Client: The target is an AD domain-containing protein from Paragonimus, possibly just one domain of it: MFVHLVESFLSASAMLDRQQSALISLINKRVKFFCQYDRCFEGFVYTVDPNSGNCIIYPDPLEQPNSPLIICGWAIMKTEVIQSELPADVAKVFDRLSNEMLLKHNQNESKYSLSPEAIQARKHKLLDLFRAHQIELSVNEPDVLTVNNVVFINPPYTVESCTGSNIIVLNRVRKLIENLND

The starting design is a 68-residue minibinder: SLEEYRSKNFSPAVALAELFGGVRVVGDDDEDLVITAEELLDELDDDYTDEEAEAAFNRLARRRSRRR

Backbone model:
Amino acid sequence: MFVHLVESFLSASAMLDRQQSALISLINKRVKFFCQYDRCFEGFVYTVDPNSGNCIIYPDPLEQPNSPLIICGWAIMKTEVIQSELPADVAKVFDRLSNEMLLKHNQNESKYSLSPEAIQARKHKLLDLFRAHQIELSVNEPDVLTVNNVVFINPPYTVESCTGSNIIVLNRVRKLIENLND
Amino acid sequence: SLEEYRSKNFSPAVALAELFGGVRVVGDDDEDLVITAEELLDELDDDYTDEEAEAAFNRLARRRSRRR
Repeated sequence: MFVHLVESFLSASAMLDRQQSALISLINKRVKFFCQYDRCFEGFVYTVDPNSGNCIIYPDPLEQPNSPLIICGWAIMKTEVIQSELPADVAKVFDRLSNEMLLKHNQNESKYSLSPEAIQARKHKLLDLFRAHQIELSVNEPDVLTVNNVVFINPPYTVESCTGSNIIVLNRVRKLIENLND
Repeated sequence: SLEEYRSKNFSPAVALAELFGGVRVVGDDDEDLVITAEELLDELDDDYTDEEAEAAFNRLARRRSRRR
């Protein structure tokens, strides 16, 4: 009984890893998605979320308006790659979209990340902030900070430069770092 | 750069909803949904993360497309 359950868990984990890799491989390709109720959707994949399986696609990226379609991962029954190459004109549309979202997303972080002096100042502010909240922060490599080897904070010490396997601790660390950007 | 942004930010739902006045969503219903930036932001604190935004998006999509 127990061995069977363990083998089932391992098999499910391996299948999820392959599923995640398969979804990421769809980025920048024209893909046909077979969904529930015999619905089909076809478009160029802008990005995917490997955890949820959600796919952001553009059926007609060169048309105006060129609004995206988000296909929820739990709605996808099957995928078929129609075209593996991303046309240059579609690539330009995707680059423009990413640039627009990046411009909306955190211009202040770009200013601080461009200066080595500003990066070191953020490091010291971050150390002081975590000390004030009585959170242990240690150095894992010359410039990488860590919280109990569960969350790692890389230069330039922004919300986006945090990584970790524990989502609860990661989100708490990210919230603290956001206060430094004030 | 832009390719790094796309691979780093797997859940740009709020930004897309703001740019396009809402996002069209395919769930497990037989009709598409439209989820607006206002609906997403109502589910989130002011200092949300990408993971929190993705979770809010998934909650909204399931709630509005859930079958009986």

Where does it sit?

Consultant: A binder strand pairs with the target's backbone at Ile70 and Cys72, and the following loop meets target Tyr37 and Arg39. Binder helix 2 covers a hydrophobic target patch of Ile56, Pro68, Leu97 and Met101, while helix 4 lies by the target's Asn54 and Trp74. These structures and every change in binding are computed predictions, unconfirmed by measurement.

Client: The opening round swaps binder phenylalanine 20 to leucine and valine 26 to tyrosine. What happens?

Consultant: Phe20 touches target Ser67, Pro68 and Leu97; Val26 touches Phe41, Leu69 and Ile71. The variant underperforms the start in silico. Leu20 loses Leu97, Tyr26 reaches toward target Cys35 and Arg39, and the binder shifts, perhaps to accommodate the ring.

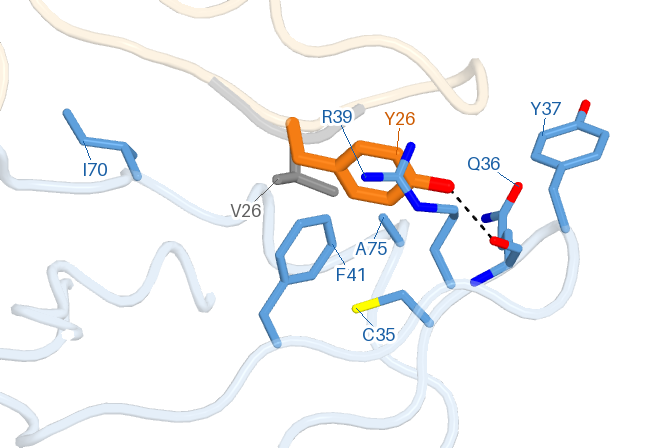
Valine 26 to tyrosine near target Cys35, Arg39 and Phe41, with the old side chain gray, the new orange and target residues blue. These views use one predicted model apiece and draw its polar contacts as dashes; the text counts only contacts that most of the models share.

Client: What about leucine 16 to valine, with aspartate 29 to glutamate?

Consultant: Leu16 covers the hydrophobic patch, and Asp29 makes a backbone hydrogen bond to target Arg39. In silico, this pair underperforms. Glu29 keeps the bond, but Val16 misses target Leu97, suggesting it is too short.

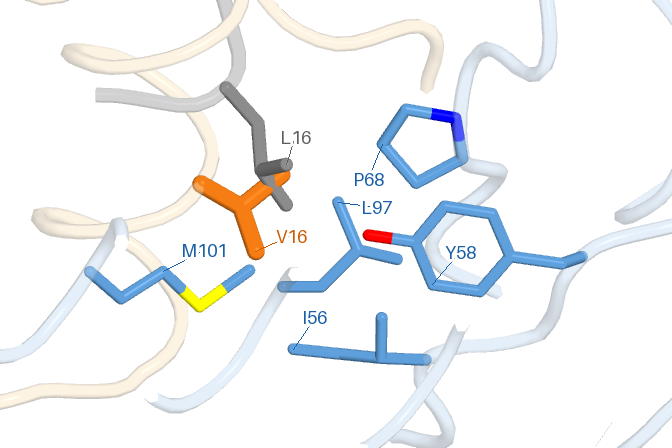
Leucine 16 to valine among target Ile56, Pro68, Leu97 and Met101.

Client: And aspartate 30 to glutamate, with phenylalanine 57 to leucine?

Consultant: Asp30 rests against target Tyr37, and Phe57 against Ile70. This design outperforms the start in silico and becomes the current lead. Both contacts survive a shift in pose, Glu30 adds a backbone hydrogen bond to target Arg39, and binder Ala61 meets target Trp74. Either swap could be responsible.

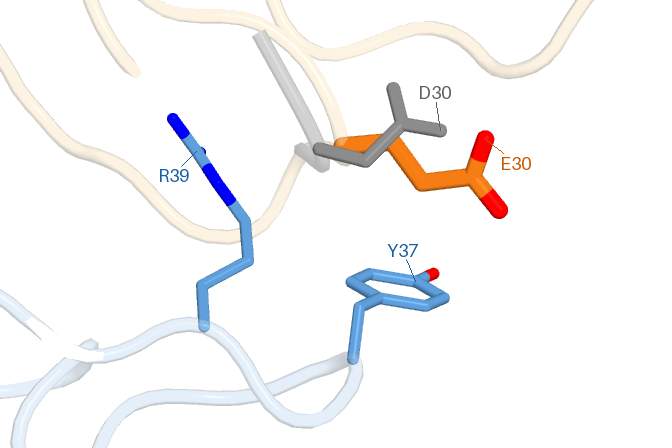
Aspartate 30 to glutamate by target Tyr37 and Arg39, with the old binder overlaid on the new pose.

Client: How does glutamate 3 to arginine fare?

Consultant: Glu3, in helix 1, has no lasting target contact. The prediction is level with the current lead, so the swap is dropped. Arg3 finds no steady partner either, probably why reversing the charge matters little.

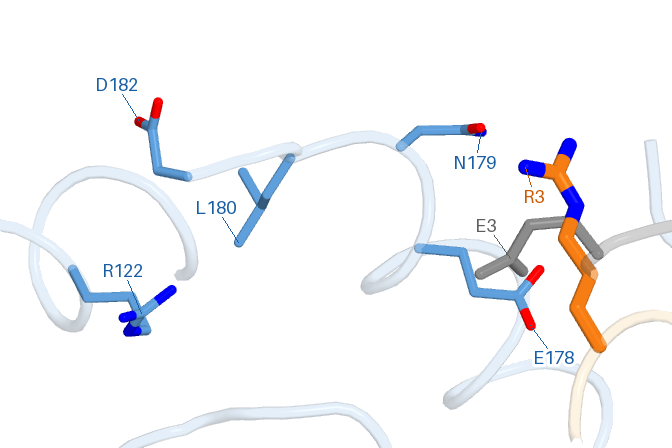
Glutamate 3 to arginine, with target Arg122, Glu178 and Asp182.

Client: Aspartate 29 to glycine?

Consultant: Asp29 bonds to target Arg39 through its backbone. Glycine outperforms it in silico and joins the current lead. The bond is unchanged, so contacts don't explain the gain; glycine may let the loop turn more easily.

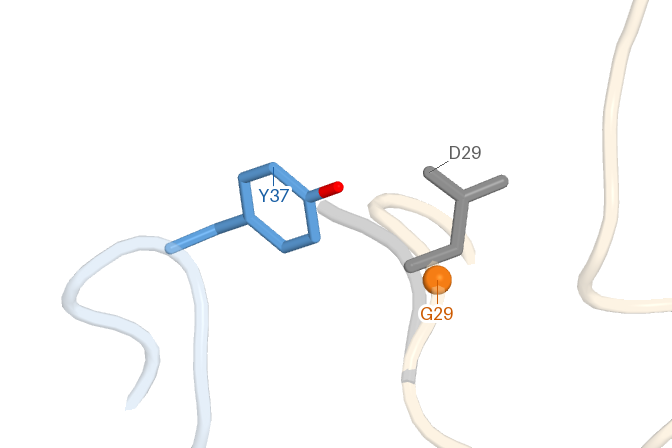
Aspartate 29 to glycine near target Tyr37.

Client: What comes of alanine 15 to leucine and aspartate 50 to glutamate?

Consultant: Ala15 touches target Met101, while Asp50, in helix 4, has no steady partner. Together the swaps outperform the current lead in silico, and both carry forward. Leu15 spans target Met101, Lys104 and His105; Glu50 reaches Met1 and hydrogen-bonds to Phe2's backbone. The longer side chains plausibly fill unused space, though their contributions can't be separated.

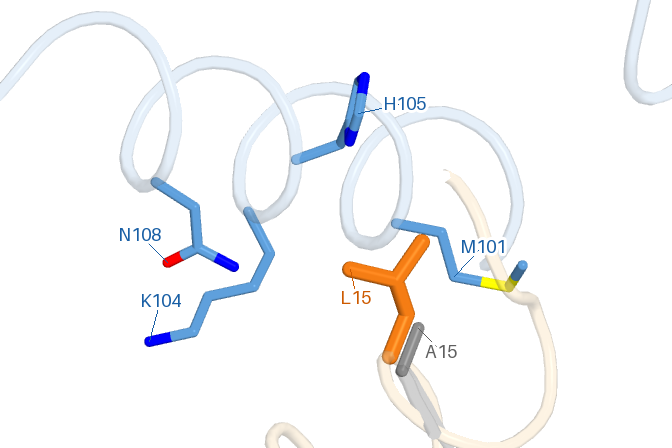
Alanine 15 to leucine beside target Met101, Lys104 and His105.

Client: And phenylalanine 10 to lysine?

Consultant: Phe10, in a loop, leans on target His105. Lysine underperforms in silico. It only grazes the histidine, likely a poor substitute for contact between two rings.

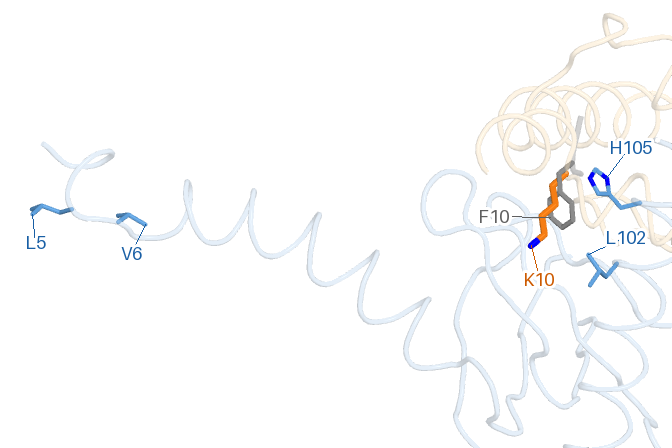
Phenylalanine 10 to lysine near target Leu5, Leu102 and His105.

Client: This round takes glycine 27 to methionine and serine 65 to methionine.

Consultant: Both original residues skim target Trp74, and Gly27 also brushes Ala75. The variant underperforms badly in silico. No reliable pose emerges, so crowding around Trp74 is only a guess.

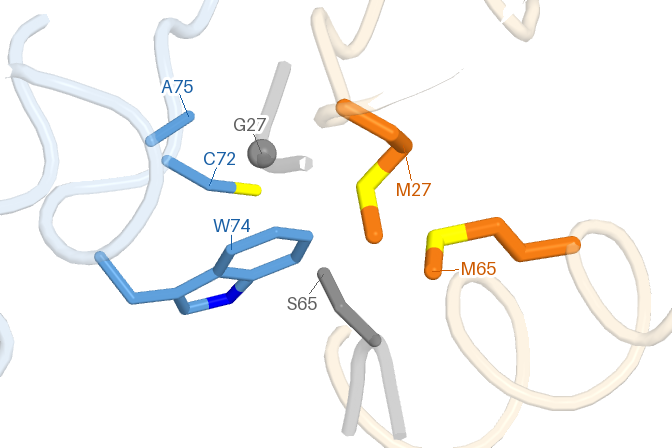
Glycine 27 to methionine and serine 65 to methionine, with target Cys72, Trp74 and Ala75.

Client: Leucine 15 to phenylalanine, plus asparagine 58 to glutamine?

Consultant: Leu15 contacts target Met101, Lys104 and His105; Asn58 hydrogen-bonds to target Asn54. The combination underperforms in silico. Phe15 trades His105 for Glu100, Gln58 loses the bond, and binder Glu18 leaves target Lys104 and Asn108. New contacts from binder Asn9 and Phe10 apparently don't compensate.

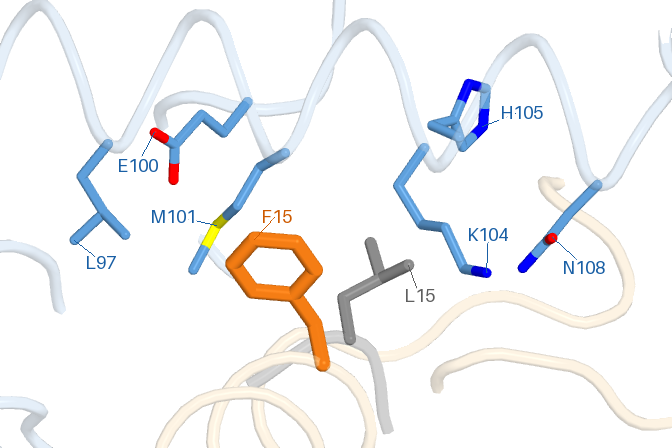
Leucine 15 to phenylalanine among target Glu100, Met101, Lys104 and His105.

Client: What about glutamate 50 to alanine and alanine 61 to valine?

Consultant: Glu50 engages target Met1 and Phe2, while Ala61 just reaches Cys72 and Trp74. It is roughly a tie in silico, and the current lead stays. Ala50 loses its partners as Val61 sits more snugly against its own, so the effects may cancel.

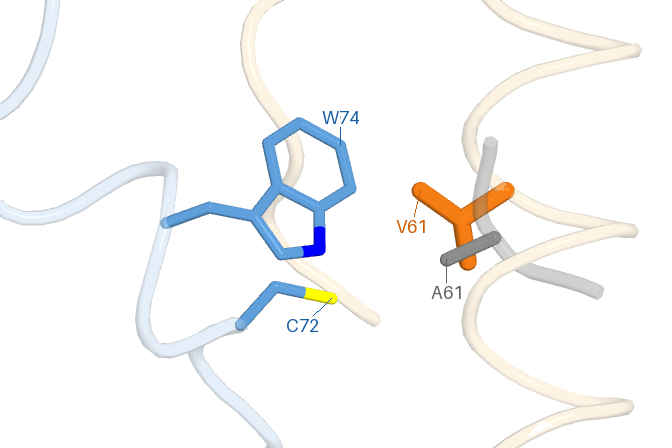
Alanine 61 to valine beside target Cys72 and Trp74.

Client: Leucine 15 to lysine, with leucine 16 to tyrosine?

Consultant: Both leucines touch target Met101, with Leu15 extending to His105 and Leu16 across the hydrophobic patch to Ile70. This underperforms by a wide margin in silico. The binder moves, leaving Lys15 salt-bridged to target Glu100 and Tyr16 touching only Pro68. A charge pair seemingly can't replace the lost hydrophobic burial.

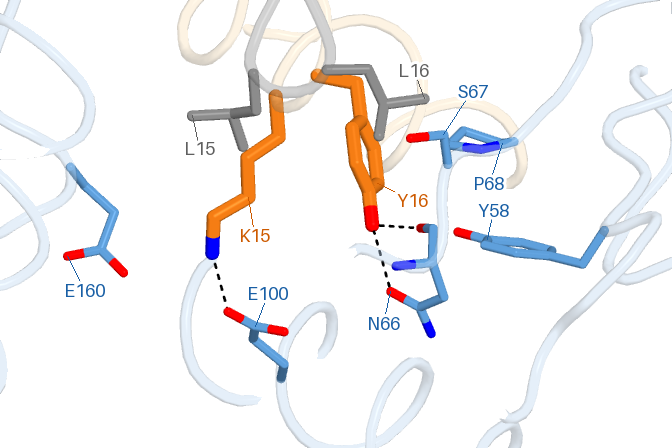
Leucine 15 to lysine and leucine 16 to tyrosine near target Pro68 and Glu100, with the old binder overlaid on the new pose.

Client: How about phenylalanine 10 to proline and leucine 15 to proline?

Consultant: Both residues contact target His105, and Leu15 also meets Met101 and Lys104. In silico, the prolines underperform heavily. The pose shifts, Pro10 has no steady partner and Pro15 keeps only Met101. Lacking a backbone amide hydrogen, proline may also distort helix 2.

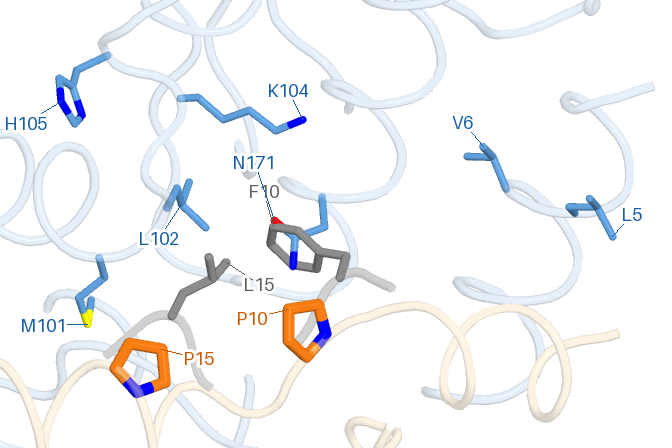
Phenylalanine 10 to proline and leucine 15 to proline by target Met101, Lys104 and His105.

Client: Arginine 24 to valine, and glutamate 54 to isoleucine?

Consultant: Arg24 lies against target Leu69 and pairs with Ile70's backbone. Glu54 touches target Phe2 and hydrogen-bonds to Ser52 and Asn54, close to the like-charged Asp49. The variant greatly underperforms in silico, with no dependable pose to inspect. Losing those polar bonds may outweigh any relief from repulsion.

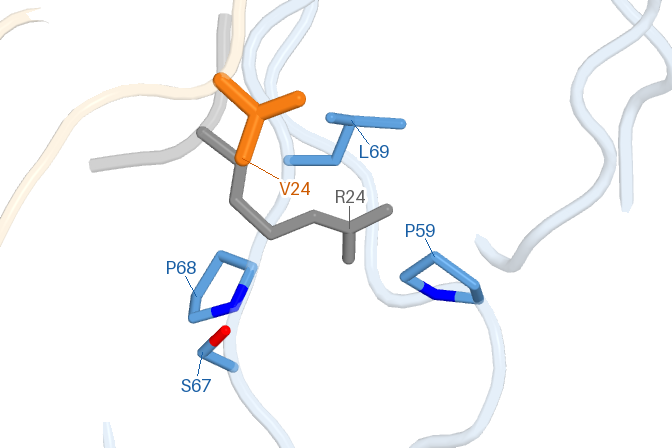
Arginine 24 to valine near target Pro68 and Leu69, with the variant overlaid on the earlier pose.

Client: This round pairs leucine 19 to phenylalanine with valine 26 to tyrosine.

Consultant: Leu19 meets target Glu100, Met101 and Lys104; Val26 nestles among Phe41, Leu69 and Ile71. The pair falls far short, underperforming in silico. In a shifted pose, Phe19 takes up target Leu97 as binder Leu16 loses it, and Tyr26 again abandons Leu69 and Ile71. Tyrosine looks too bulky, though it isn't tested alone.

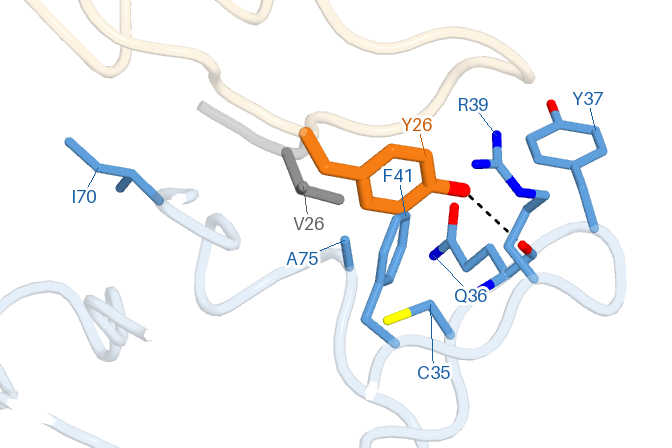
Valine 26 to tyrosine among target Cys35, Gln36, Arg39 and Phe41.

Client: What does alanine 61 to arginine do?

Consultant: Ala61 lightly contacts target Cys72 and Trp74. Arginine underperforms severely in silico. It presses against both, but the binder moves, separating its Leu57 from target Ile70 and its Asn58 from target Asn54. The long side chain probably levers helix 4 away.

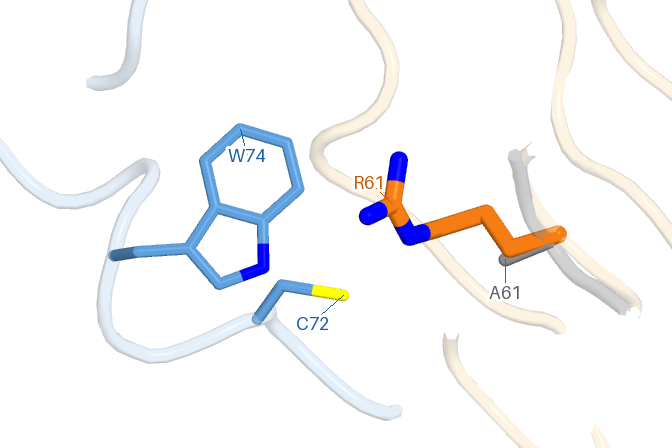
Alanine 61 to arginine by target Cys72 and Trp74, with the old binder overlaid on the new pose.

Client: Glutamate 4 to tyrosine, with glutamate 30 to glutamine?

Consultant: Glu4 has no stable partner, and Glu30 contacts target Tyr37 and Arg39. Performance in silico is essentially unchanged, so neither swap is kept. Tyr4 reaches target His4 and Leu5, while binder Pro12 loses target Met101. Gln30 preserves both contacts, suggesting that charge there is dispensable.

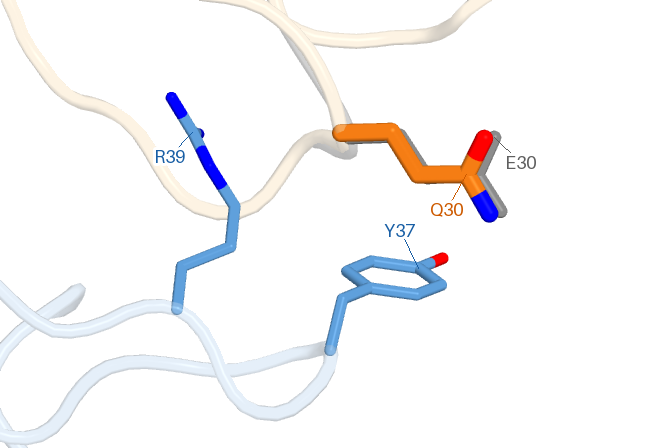
Glutamate 30 to glutamine beside target Tyr37 and Arg39.

Client: And aspartate 32 to phenylalanine, with alanine 61 to serine?

Consultant: Asp32 forms a salt bridge with target Arg39, and Ala61 skims Cys72 and Trp74. This sharply underperforms the current lead in silico. Ser61 keeps the faint contacts while Phe32 merely grazes target Leu69, making the lost bridge the likelier cause.

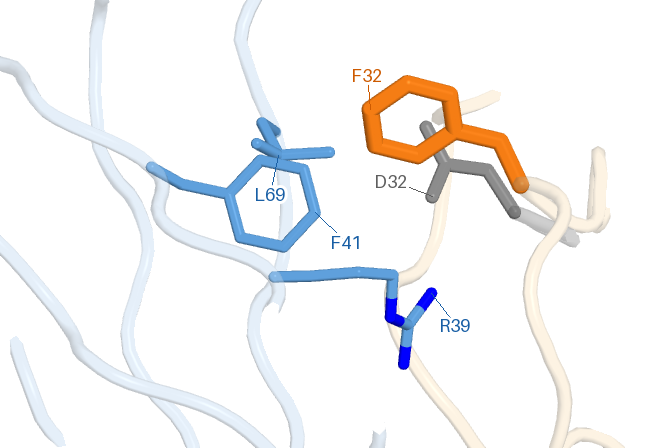
Aspartate 32 to phenylalanine near target Arg39, Phe41 and Leu69.

Client: Which design is best overall?

Consultant: The one combining alanine 15 to leucine, aspartate 29 to glycine, aspartate 30 to glutamate, aspartate 50 to glutamate and phenylalanine 57 to leucine. It far outperforms the start in silico, with a confidently predicted interface: SLEEYRSKNFSPAVLLAELFGGVRVVGDGEEDLVITAEELLDELDDDYTEEEAEAALNRLARRRSRRR

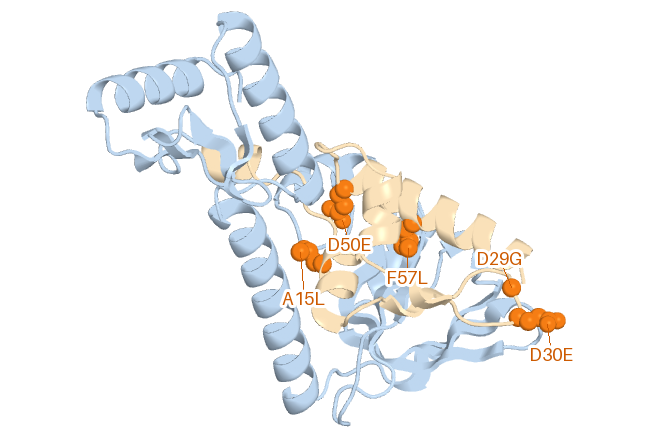
The final complex, with the target pale blue, the binder pale orange and side chains that differ from the start as orange spheres.

Client: So what does this target want from a binder?

Consultant: The predictions favor a strand paired with target Ile70 and Cys72, carrying a compact hydrophobic residue at binder position 26. They favor binder leucines at 15, 16 and 19 around target Met101, and a ring at 10 against target His105. In the loop by target Arg39, they prefer glycine at 29 and an acid at 32, with glutamate or glutamine at 30. Helix 4 fares best with polar Glu54 and Asn58 facing target Asn54, a hydrophobic residue at 57 and something small at 61.

Paired swaps leave individual blame uncertain, but the predictions discourage bulk at binder positions 26 and 27, arginine at 61, lysine at 10, and lysine or proline at 15.